Student: The binder, an antibody Fv, covers a surface of loops, a short helix and a strand on a 4Fe-4S ferredoxin iron-sulfur binding domain protein.

The target sequence is: MSHVVIDKDKCKACYLCISECPKKLLKISSETNSLGNHTVVFEDPDNECLGCAMCALRCPDLAITEVYKG

The starting design is: VH: EVQLVESGGGVVQPGGSLRLSCAASGFTFDDYGMHWVRQAPGKGLEWVSVISFSSYYIYYADSVKGRFSISRDDSKNSLYLQMNSLRTEDTALYYCAKEEDPGPDGRINLSLAMGVWGQGTTVTVSS VL: QSVLTQPPSASGTPGQRVTISCSGSSSNIGRYGVNWYQQLPGTAPKLLIYSNNKRPSGVPDRFSGSKSGTSASLAISGLQSEDEADYYCAALDSSLGTVFGGGTKLTVL

The predicted pose of the binder on its target:
């Protein structure tokens, strides 16, 4: 199954990746990371991720560290 | 078994237009991003454009923005480059290229390497 | 001027090791890594190395790549006469799309 892996401690909460996802699978979490930021989380209950990597390529902090296309 | 065959090159005058095609086979075309890269005679490689799978992402080199248009037809396994307002500097061999396969676990390489290339089609822009 | 800088030429004798450098920036090699392409005379480019140091199937292990910061290196050990070709580094750039180096013509003496 297509999905992404987020290193929450690299996320600086710029949220640019949210607008890049054509399926809107990235959300703002209520949790904070070690830097005090509300991180981005990947939520895909219906398996809609395309594996397109647009979110990872957009992230200036490289917080989306892996993209899997299944 | 993966094959890319470019066509549509030719000789045109400056200001003219050409449409290049790339016929793909041996892989699931709609799963991959596709690129155009050109090489002027005796010169190096110059990336021209990319279109992602399902056309979610299209990007162009500055040298061709506003003049060239990349598109794909996944039902025909075909990639296209519409070239308008051609200049003598556009004279080159034009390759199409397929993005490299994911790793065995499905992990995509974010370097966006071009794993398979066609043999190219020649475009000559001269008066 | 190419966005990625390569020496225009390199040379070696059969059996020796040759390295080809590629200098980029934090917006390209430093961020997305580097790929390397070989172009034999009269042929299409062929992917040699992707993601800094990974070889596609069919590429001999005498070809290797490395990255340090914003710079990269291709190494060819056990140099053979059929390695005489042009070599290009390439990288995704955050603003420019894919960028190529100017190419290095390798001569096997």
């Amino acid at each position: 199954m297509s999905h992404v892996v987020i290193d929450k401690d690299k996320c600086k909460a710029c949220y640019l990746c949210i607008s890049e996802c054509p399926k809107k699978l990235l959300k703002i979490s209520s949790e904070t990371n070690s830097l005090g930021n509300h991180t981005v989380v990947f939520e895909d209950p219906d398996n809609e991720c395309l594996g397109c990597a647009m979110c990872a390529l957009r992230c200036p902090d490289l917080a989306i560290t892996e993209v899997y296309k299944g | 078994e993966v094959q890319l065959v470019e066509s549509g090159g030719g000789v045109v005058q400056p200001g003219g237009s050409l449409r290049l095609s790339c016929a793909a086979s041996g892989f699931t075309f709609d799963d991959y991003g596709m690129h155009w890269v050109r090489q002027a005679p005796g010169k190096g490689l110059e990336w021209v454009s990319v279109i992602s799978f399902s056309s979610y992402y299209i990007y162009y080199a500055d040298s061709v923005k506003g003049r060239f248009s990349i598109s794909r037809d996944d039902s025909k396994n075909s990639l296209y480059l519409q070239m308008n307002s051609l200049r003598t500097e556009d004279t080159a061999l034009y390759y199409c290229a397929k993005e490299e396969d994911p790793g065995p676990d499905g992990r995509i390489n974010l370097s966006l390497a071009m794993g398979v290339w066609g043999q190219g089609t020649t475009v000559t822009v001269s008066s | 001027q190419s966005v990625l800088t390569q020496p225009p030429s390199a040379s070696g004798t059969p059996g020796q090791r040759v390295t080809i450098s590629c200098s980029g920036s934090s917006s390209n090699i430093g961020r997305y890594g580097v790929n390397w392409y070989q172009q034999l005379p009269g042929t299409a480019p062929k992917l040699l190395i992707y993601s800094n140091n990974k070889r596609p199937s069919g590429v001999p292990d005498r070809f290797s790549g490395s990255k340090s910061g914003t710079s990269a290196s291709l190494a060819i050990s056990g140099l053979q006469s059929e390695d005489e070709a042009d070599y290009y580094c390439a990288a995704l750039d955050s603003s420019l799309g894919t960028v190529f180096g100017g190419g290095t013509k390798l001569t096997v003496l």

How should I read its mutants?

Tutor: The structures and binding effects, however plausible, are computed rather than measured. H: and L: mark the binder's heavy and light chains, and target residues have no prefix. Numbering is sequential along each chain.

Student: H:Tyr57, in CDR-H2, rests against Met54. True or false: relative to the start, H:Y57T would favor binding.

Tutor: False; it is predicted to disfavor binding, and no reliable pose emerges. Threonine's short, branched side chain may not reach Met54.

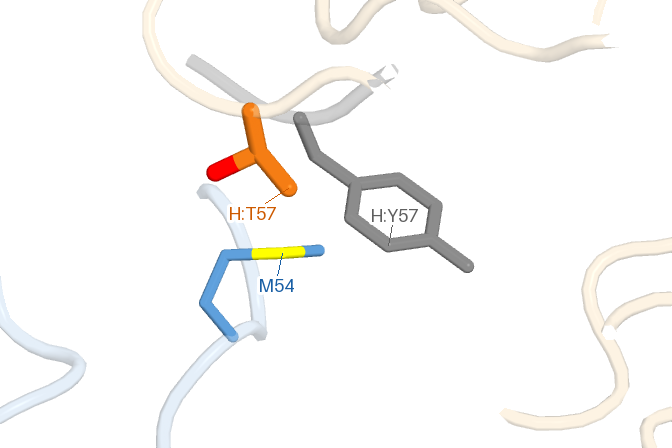
H:Y57T beside Met54, with the old side chain gray, the new one orange and the target blue. Dashes in these pictures mark polar contacts in a single prediction; the description keeps to bonds found in a majority of the models.

Student: H:Ile108, in CDR-H3, hydrogen-bonds backbone to backbone with Val67 and touches Val67 and Lys69; L:Ser95 has no steady contact. Following H:I108Y and L:S95D, how does the binder compare with the start?

Tutor: It is expected to bind worse, and its placement is uncertain. Tyrosine may crowd the strand, though either mutation could be responsible.

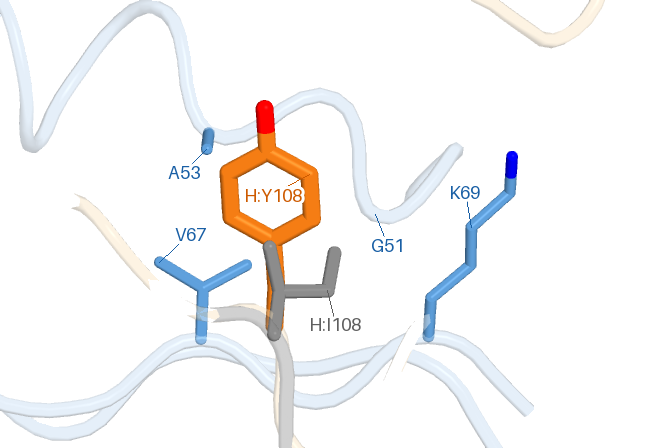
H:I108Y with Gly51, Ala53, Val67 and Lys69.

Student: In CDR-H3, H:Asp105 grazes Tyr68, and H:Arg107 lies against Glu66 and Tyr68. Is H:D105F with H:R107F a neutral change?

Tutor: No, it's predicted to be detrimental, with the new contacts unresolved. Two hydrophobic rings may suit the area around acidic Glu66 poorly.

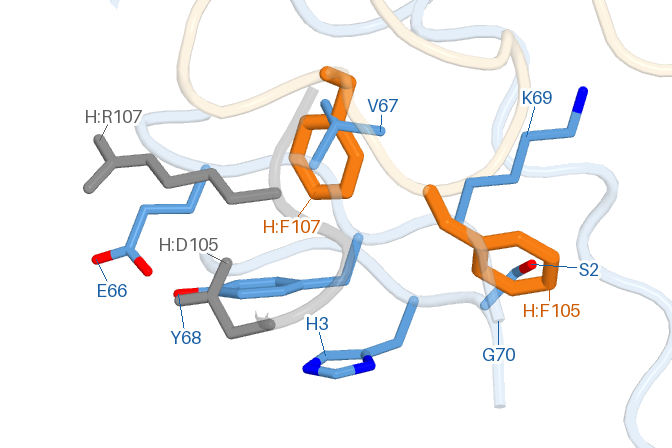
H:D105F and H:R107F, laid onto the earlier pose, near Glu66 and Tyr68.

Student: H:Pro102, in the same loop, makes no lasting contact. Any binding benefit from H:P102F?

Tutor: None. It's a predicted liability, without a dependable pose. Contacts don't explain this; proline may help shape the loop.

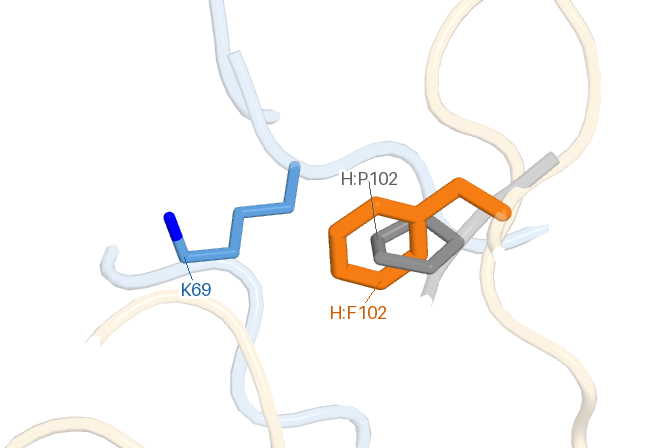
H:P102F near Lys69.

Student: H:Asp31, in CDR-H1, touches Lys69, whose backbone hydrogen-bonds to that of H:Gly106 in CDR-H3. Does H:D31E with H:G106Y help or hurt?

Tutor: It hurts in the prediction, and no clear pose results. Tyrosine might disturb the backbone pairing, but the two effects can't be separated.

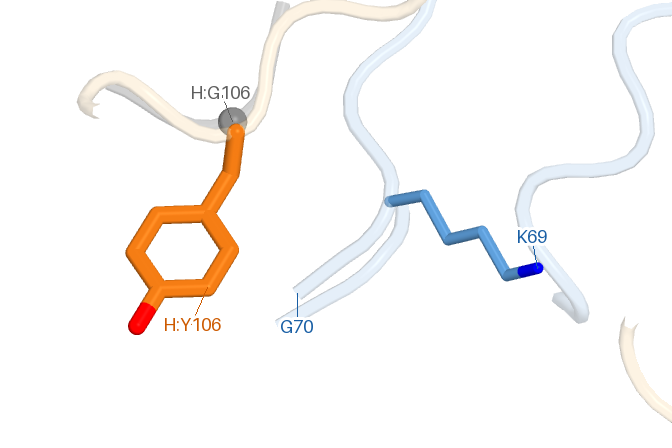
H:G106Y with Lys69 and Gly70.

Student: H:Glu100, early in CDR-H3, has no stable partner on the target. True or false: H:E100G would favor binding.

Tutor: False; modelled binding is worse and the pose uncertain, so the start remains the best design so far. Contacts offer no explanation, though glycine may loosen the loop.

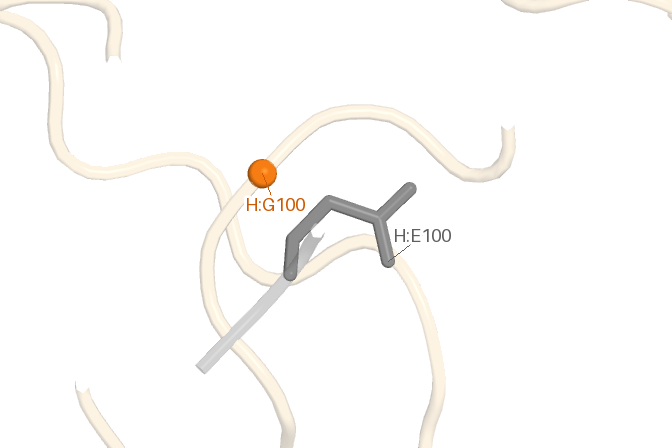
H:E100G, with no target residue close enough to draw.

Student: H:Phe53, in CDR-H2, covers Leu50, Gly51 and Cys52, while H:Ile108 meets Val67 and Lys69. Following H:F53L and H:I108V, how does the binder compare?

Tutor: It is predicted to bind better, and both mutations carry forward. H:Leu53 touches Leu50 and Cys52, and H:Val108 keeps isoleucine's backbone bond and packing. Elsewhere, H:Pro102 now reaches Lys69, H:Leu110 reaches Val67, and H:Leu112 reaches Leu57. Together, the smaller hydrophobic side chains may let the loops settle closer.

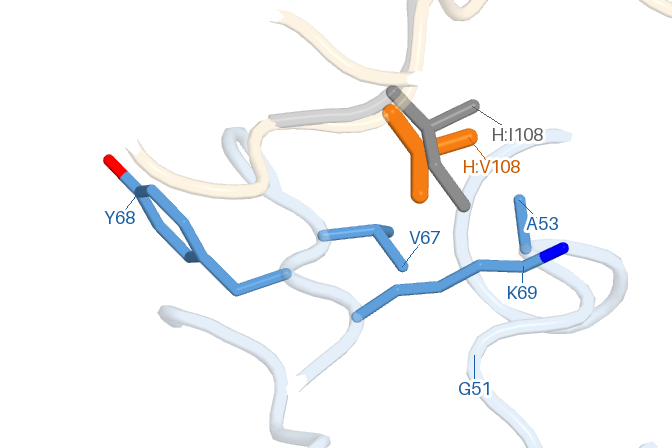
H:I108V with Ala53, Val67 and Lys69.

Student: H:Leu53 now sits on Leu50 and Cys52, while H:Tyr59, also in CDR-H2, lacks a steady contact. Is H:L53A with H:Y59P neutral?

Tutor: No, it's computed to be highly detrimental, leaving no trustworthy pose. Alanine may give up packing, proline may distort the backbone, or both.

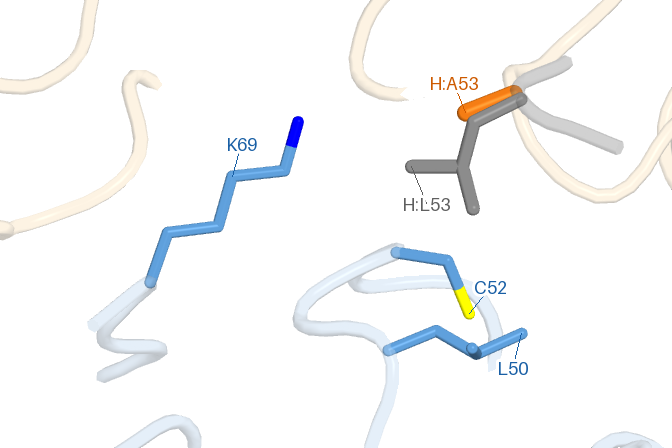
H:L53A with Leu50, Cys52 and Lys69.

Student: Take that same leucine on Leu50 and Cys52, and the glycine paired with Lys69. Any benefit from H:L53E with H:G106D?

Tutor: None. The pair is a large predicted liability, and its contacts can't be assigned. Charge on a hydrophobic patch is probably costly, and losing glycine may be too.

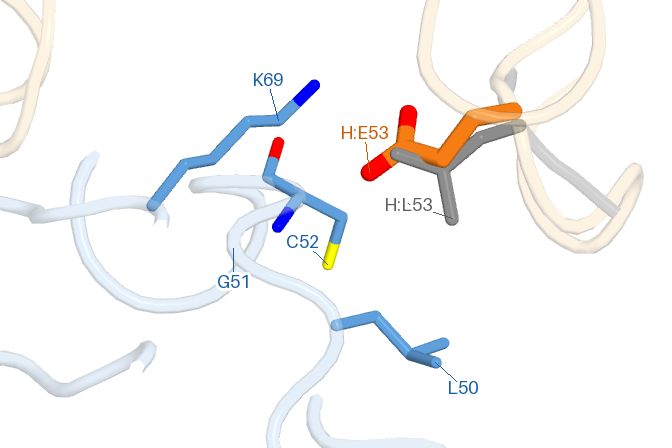
H:L53E, laid onto the earlier pose, near Leu50, Gly51 and Cys52.

Student: In the best design so far, H:Tyr57 hydrogen-bonds to the Glu20 backbone and touches Glu20, Pro22 and Met54. Does H:Y57N help or hurt?

Tutor: It helps greatly in the prediction and is kept. H:Asn57 hydrogen-bonds to both the backbone and side chain of Glu20 while still touching Met54. H:Ser52 gains contact with Met54, and H:Tyr56 leaves Leu50, meets Glu20 and bonds to the Ser19 backbone. L:Arg31 loses its bond to the Cys59 backbone. The compact amide probably allows a closer polar fit around Glu20 that outweighs these losses.

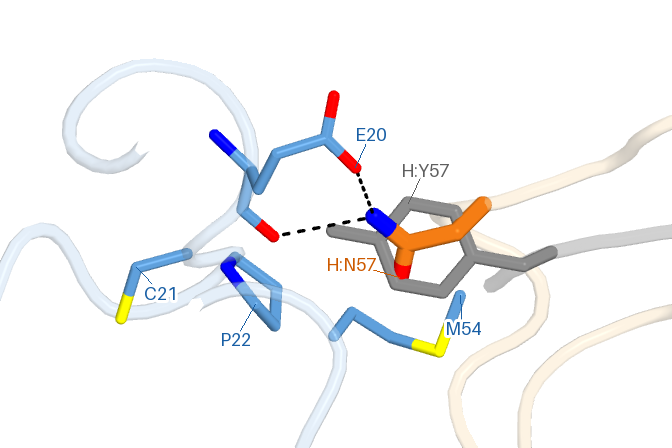
H:Y57N with Glu20, Cys21, Pro22 and Met54.

Student: H:Leu53 still contacts Leu50 and Cys52. True or false: the reversion H:L53F would favor binding.

Tutor: False; it is predicted to disfavor binding strongly, with no settled pose. This mutant isolates the position, so leucine itself matters in the current design. The larger, rigid ring may not fit the rearranged interface.

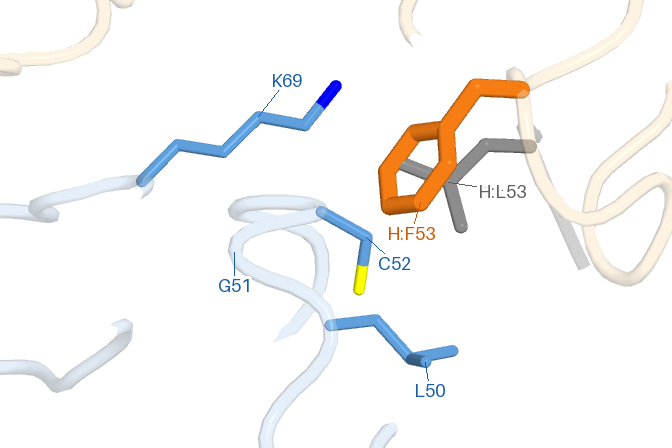
H:L53F with Leu50, Gly51 and Cys52.

Student: H:Tyr59 now hydrogen-bonds to Glu20 and touches Met54, and H:Gly106 still pairs with Lys69. Following H:Y59F and H:G106A, how does the binder compare with the best design so far?

Tutor: It is expected to bind far worse and can't be placed reliably. Phenylalanine lacks the hydroxyl for Glu20, and even alanine might strain CDR-H3. Either could account for the drop.

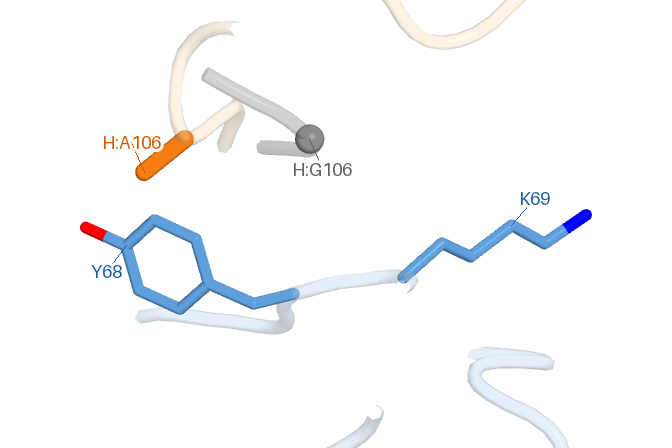
H:G106A, laid onto the earlier pose, near Tyr68 and Lys69.

Student: H:Arg107 lies along Glu66 and Tyr68. Is H:R107G neutral as far as binding goes?

Tutor: No, it's very detrimental in the prediction, and the pose is unclear. Glycine removes both the packing and the positive charge near Glu66, which probably weakens the hold on the strand.

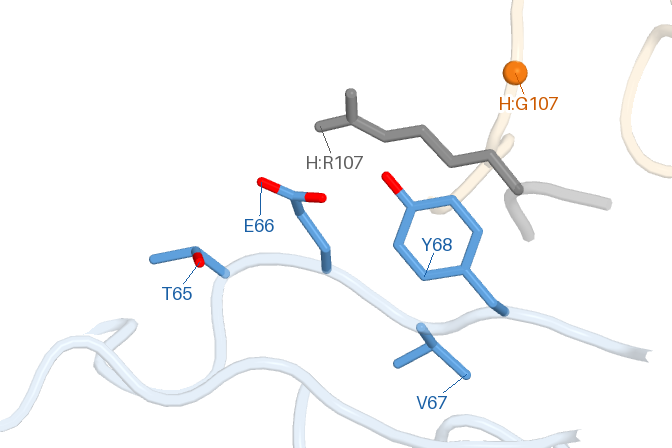
H:R107G, laid onto the earlier pose, near Glu66 and Tyr68.

Student: H:Asn57 bonds to Glu20 and touches Met54. Any binding benefit from H:N57E?

Tutor: None. It's a severe predicted liability, with no dependable contacts to read. Glutamate's side chain lacks the amide's hydrogen-bond donor and likely repels Glu20.

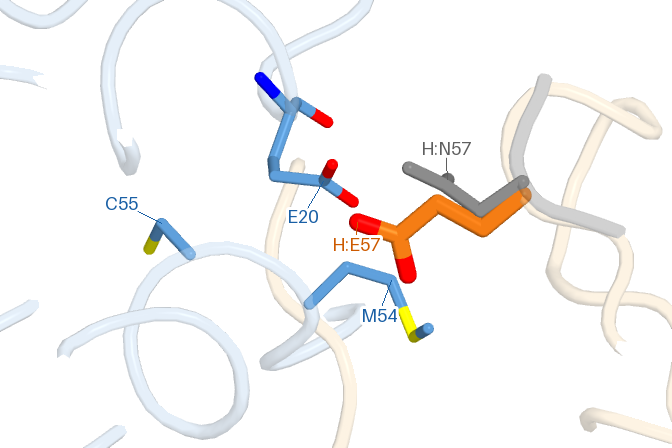
H:N57E, laid onto the earlier pose, near Glu20 and Met54.

Student: H:Leu110, in CDR-H3, nestles among Ala56, Leu57 and Val67. Does H:L110W help or hurt?

Tutor: It hurts modelled binding badly, and no convincing pose appears. Tryptophan is probably too large for this space between helix and strand.

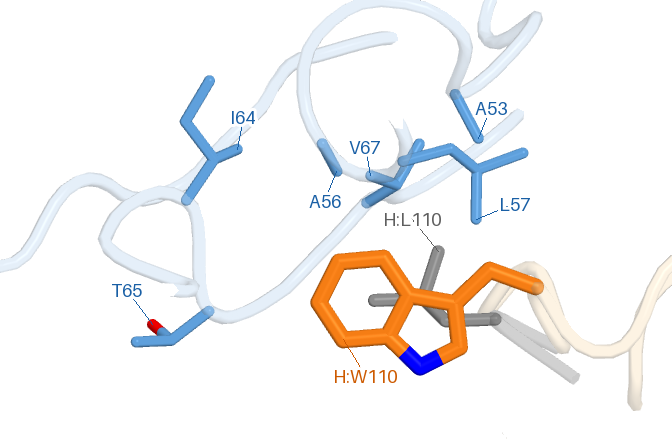
H:L110W with Ala56, Leu57 and Val67.

Student: Neither H:Glu100 nor L:Ser94, in CDR-L3, touches the target consistently. True or false: H:E100L with L:S94T would favor binding.

Tutor: True, by prediction, and both carry forward. H:Leu100 still has no steady contact and L:Thr94 only brushes Arg58, but L:Leu96 now rests on Leu57 and Arg58. The gain may come indirectly through loop shape, and neither mutation can take sole credit.

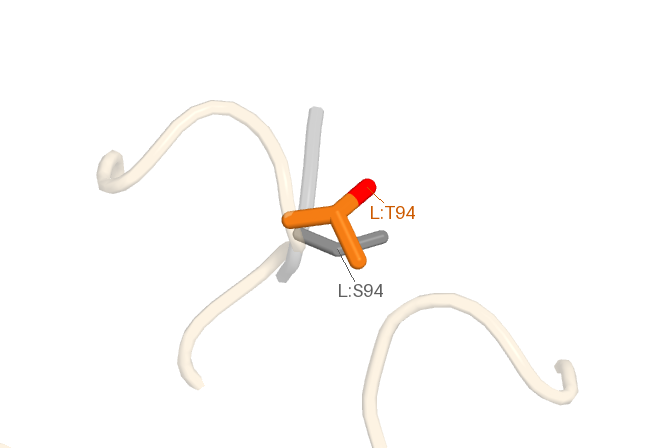
L:S94T, with no target residue close enough to draw.

Student: H:Asp31 now hydrogen-bonds to Lys69 through its own backbone. Following H:D31T, how does the binder compare with the best design so far?

Tutor: It is predicted to bind comparably, so aspartate stays. Threonine keeps the bond, presumably because it needs no particular side chain. H:Glu99 gains a salt bridge with Lys69, without evident net benefit.

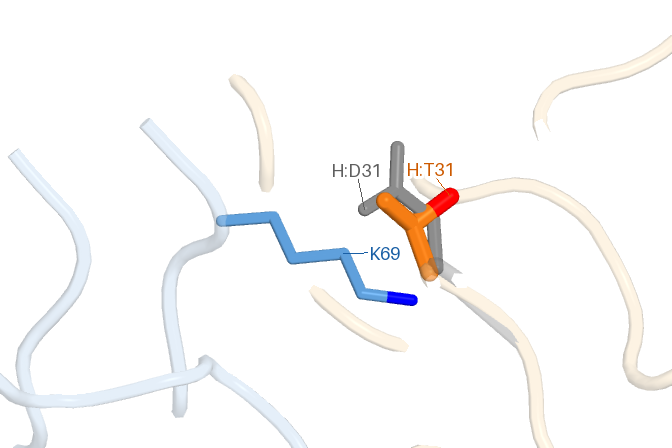
H:D31T beside Lys69.

Student: H:Gly106 retains its backbone bond with Lys69. Is H:G106I alone a neutral change?

Tutor: No, it's computed to be strongly detrimental, with no reliable pose. The loop may need glycine's small size or backbone freedom here. That fits the tyrosine, aspartate and alanine mutants too, although each carries a second mutation.

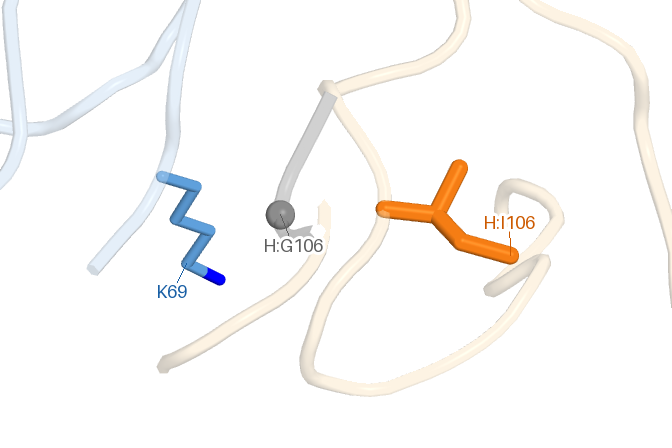
H:G106I beside Lys69.

Student: Which design is best overall?

Tutor: The one carrying H:F53L, H:Y57N, H:E100L, H:I108V and L:S94T. It is predicted to bind far better than the start, and its interface is modelled with confidence.

Its sequence is: VH: EVQLVESGGGVVQPGGSLRLSCAASGFTFDDYGMHWVRQAPGKGLEWVSVISLSSYNIYYADSVKGRFSISRDDSKNSLYLQMNSLRTEDTALYYCAKELDPGPDGRVNLSLAMGVWGQGTTVTVSS VL: QSVLTQPPSASGTPGQRVTISCSGSSSNIGRYGVNWYQQLPGTAPKLLIYSNNKRPSGVPDRFSGSKSGTSASLAISGLQSEDEADYYCAALDTSLGTVFGGGTKLTVL

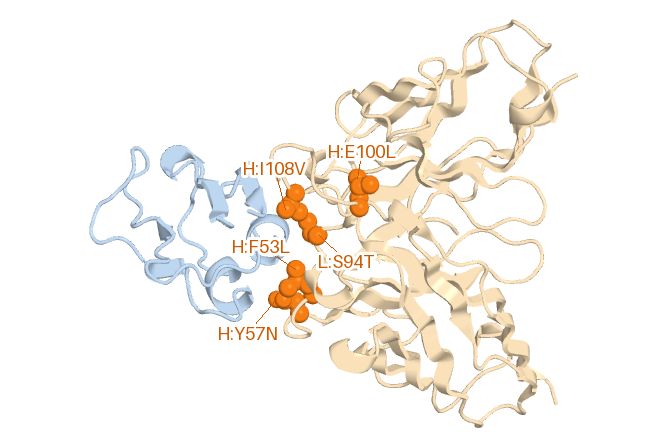
The whole final complex, target pale blue and binder pale orange, with side chains that differ from the start as orange spheres.

Student: So what does this target want from a binder?

Tutor: Around Glu20, the predictions favor uncharged hydrogen-bonding side chains: H:Asn57 and H:Tyr59, which also touch Met54, and H:Tyr56 at the Ser19 backbone. On the hydrophobic patches they favor moderate aliphatic ones, with H:Leu53 on Leu50 and Cys52, H:Val108 on Val67, and H:Leu110, H:Leu112, L:Leu92 and L:Leu96 around Leu57. Along the strand they favor backbone pairing through H:Gly106 and H:Val108, with H:Arg107 lying over Glu66 and Tyr68.

They argue against large rings in place of H:Leu53 or H:Leu110, threonine or glutamate at H:57, any of the tried replacements for H:Gly106, and stripping away the side chain of H:Arg107. Positions without steady contacts deserve care too, since H:P102F and H:E100G each weaken predicted binding.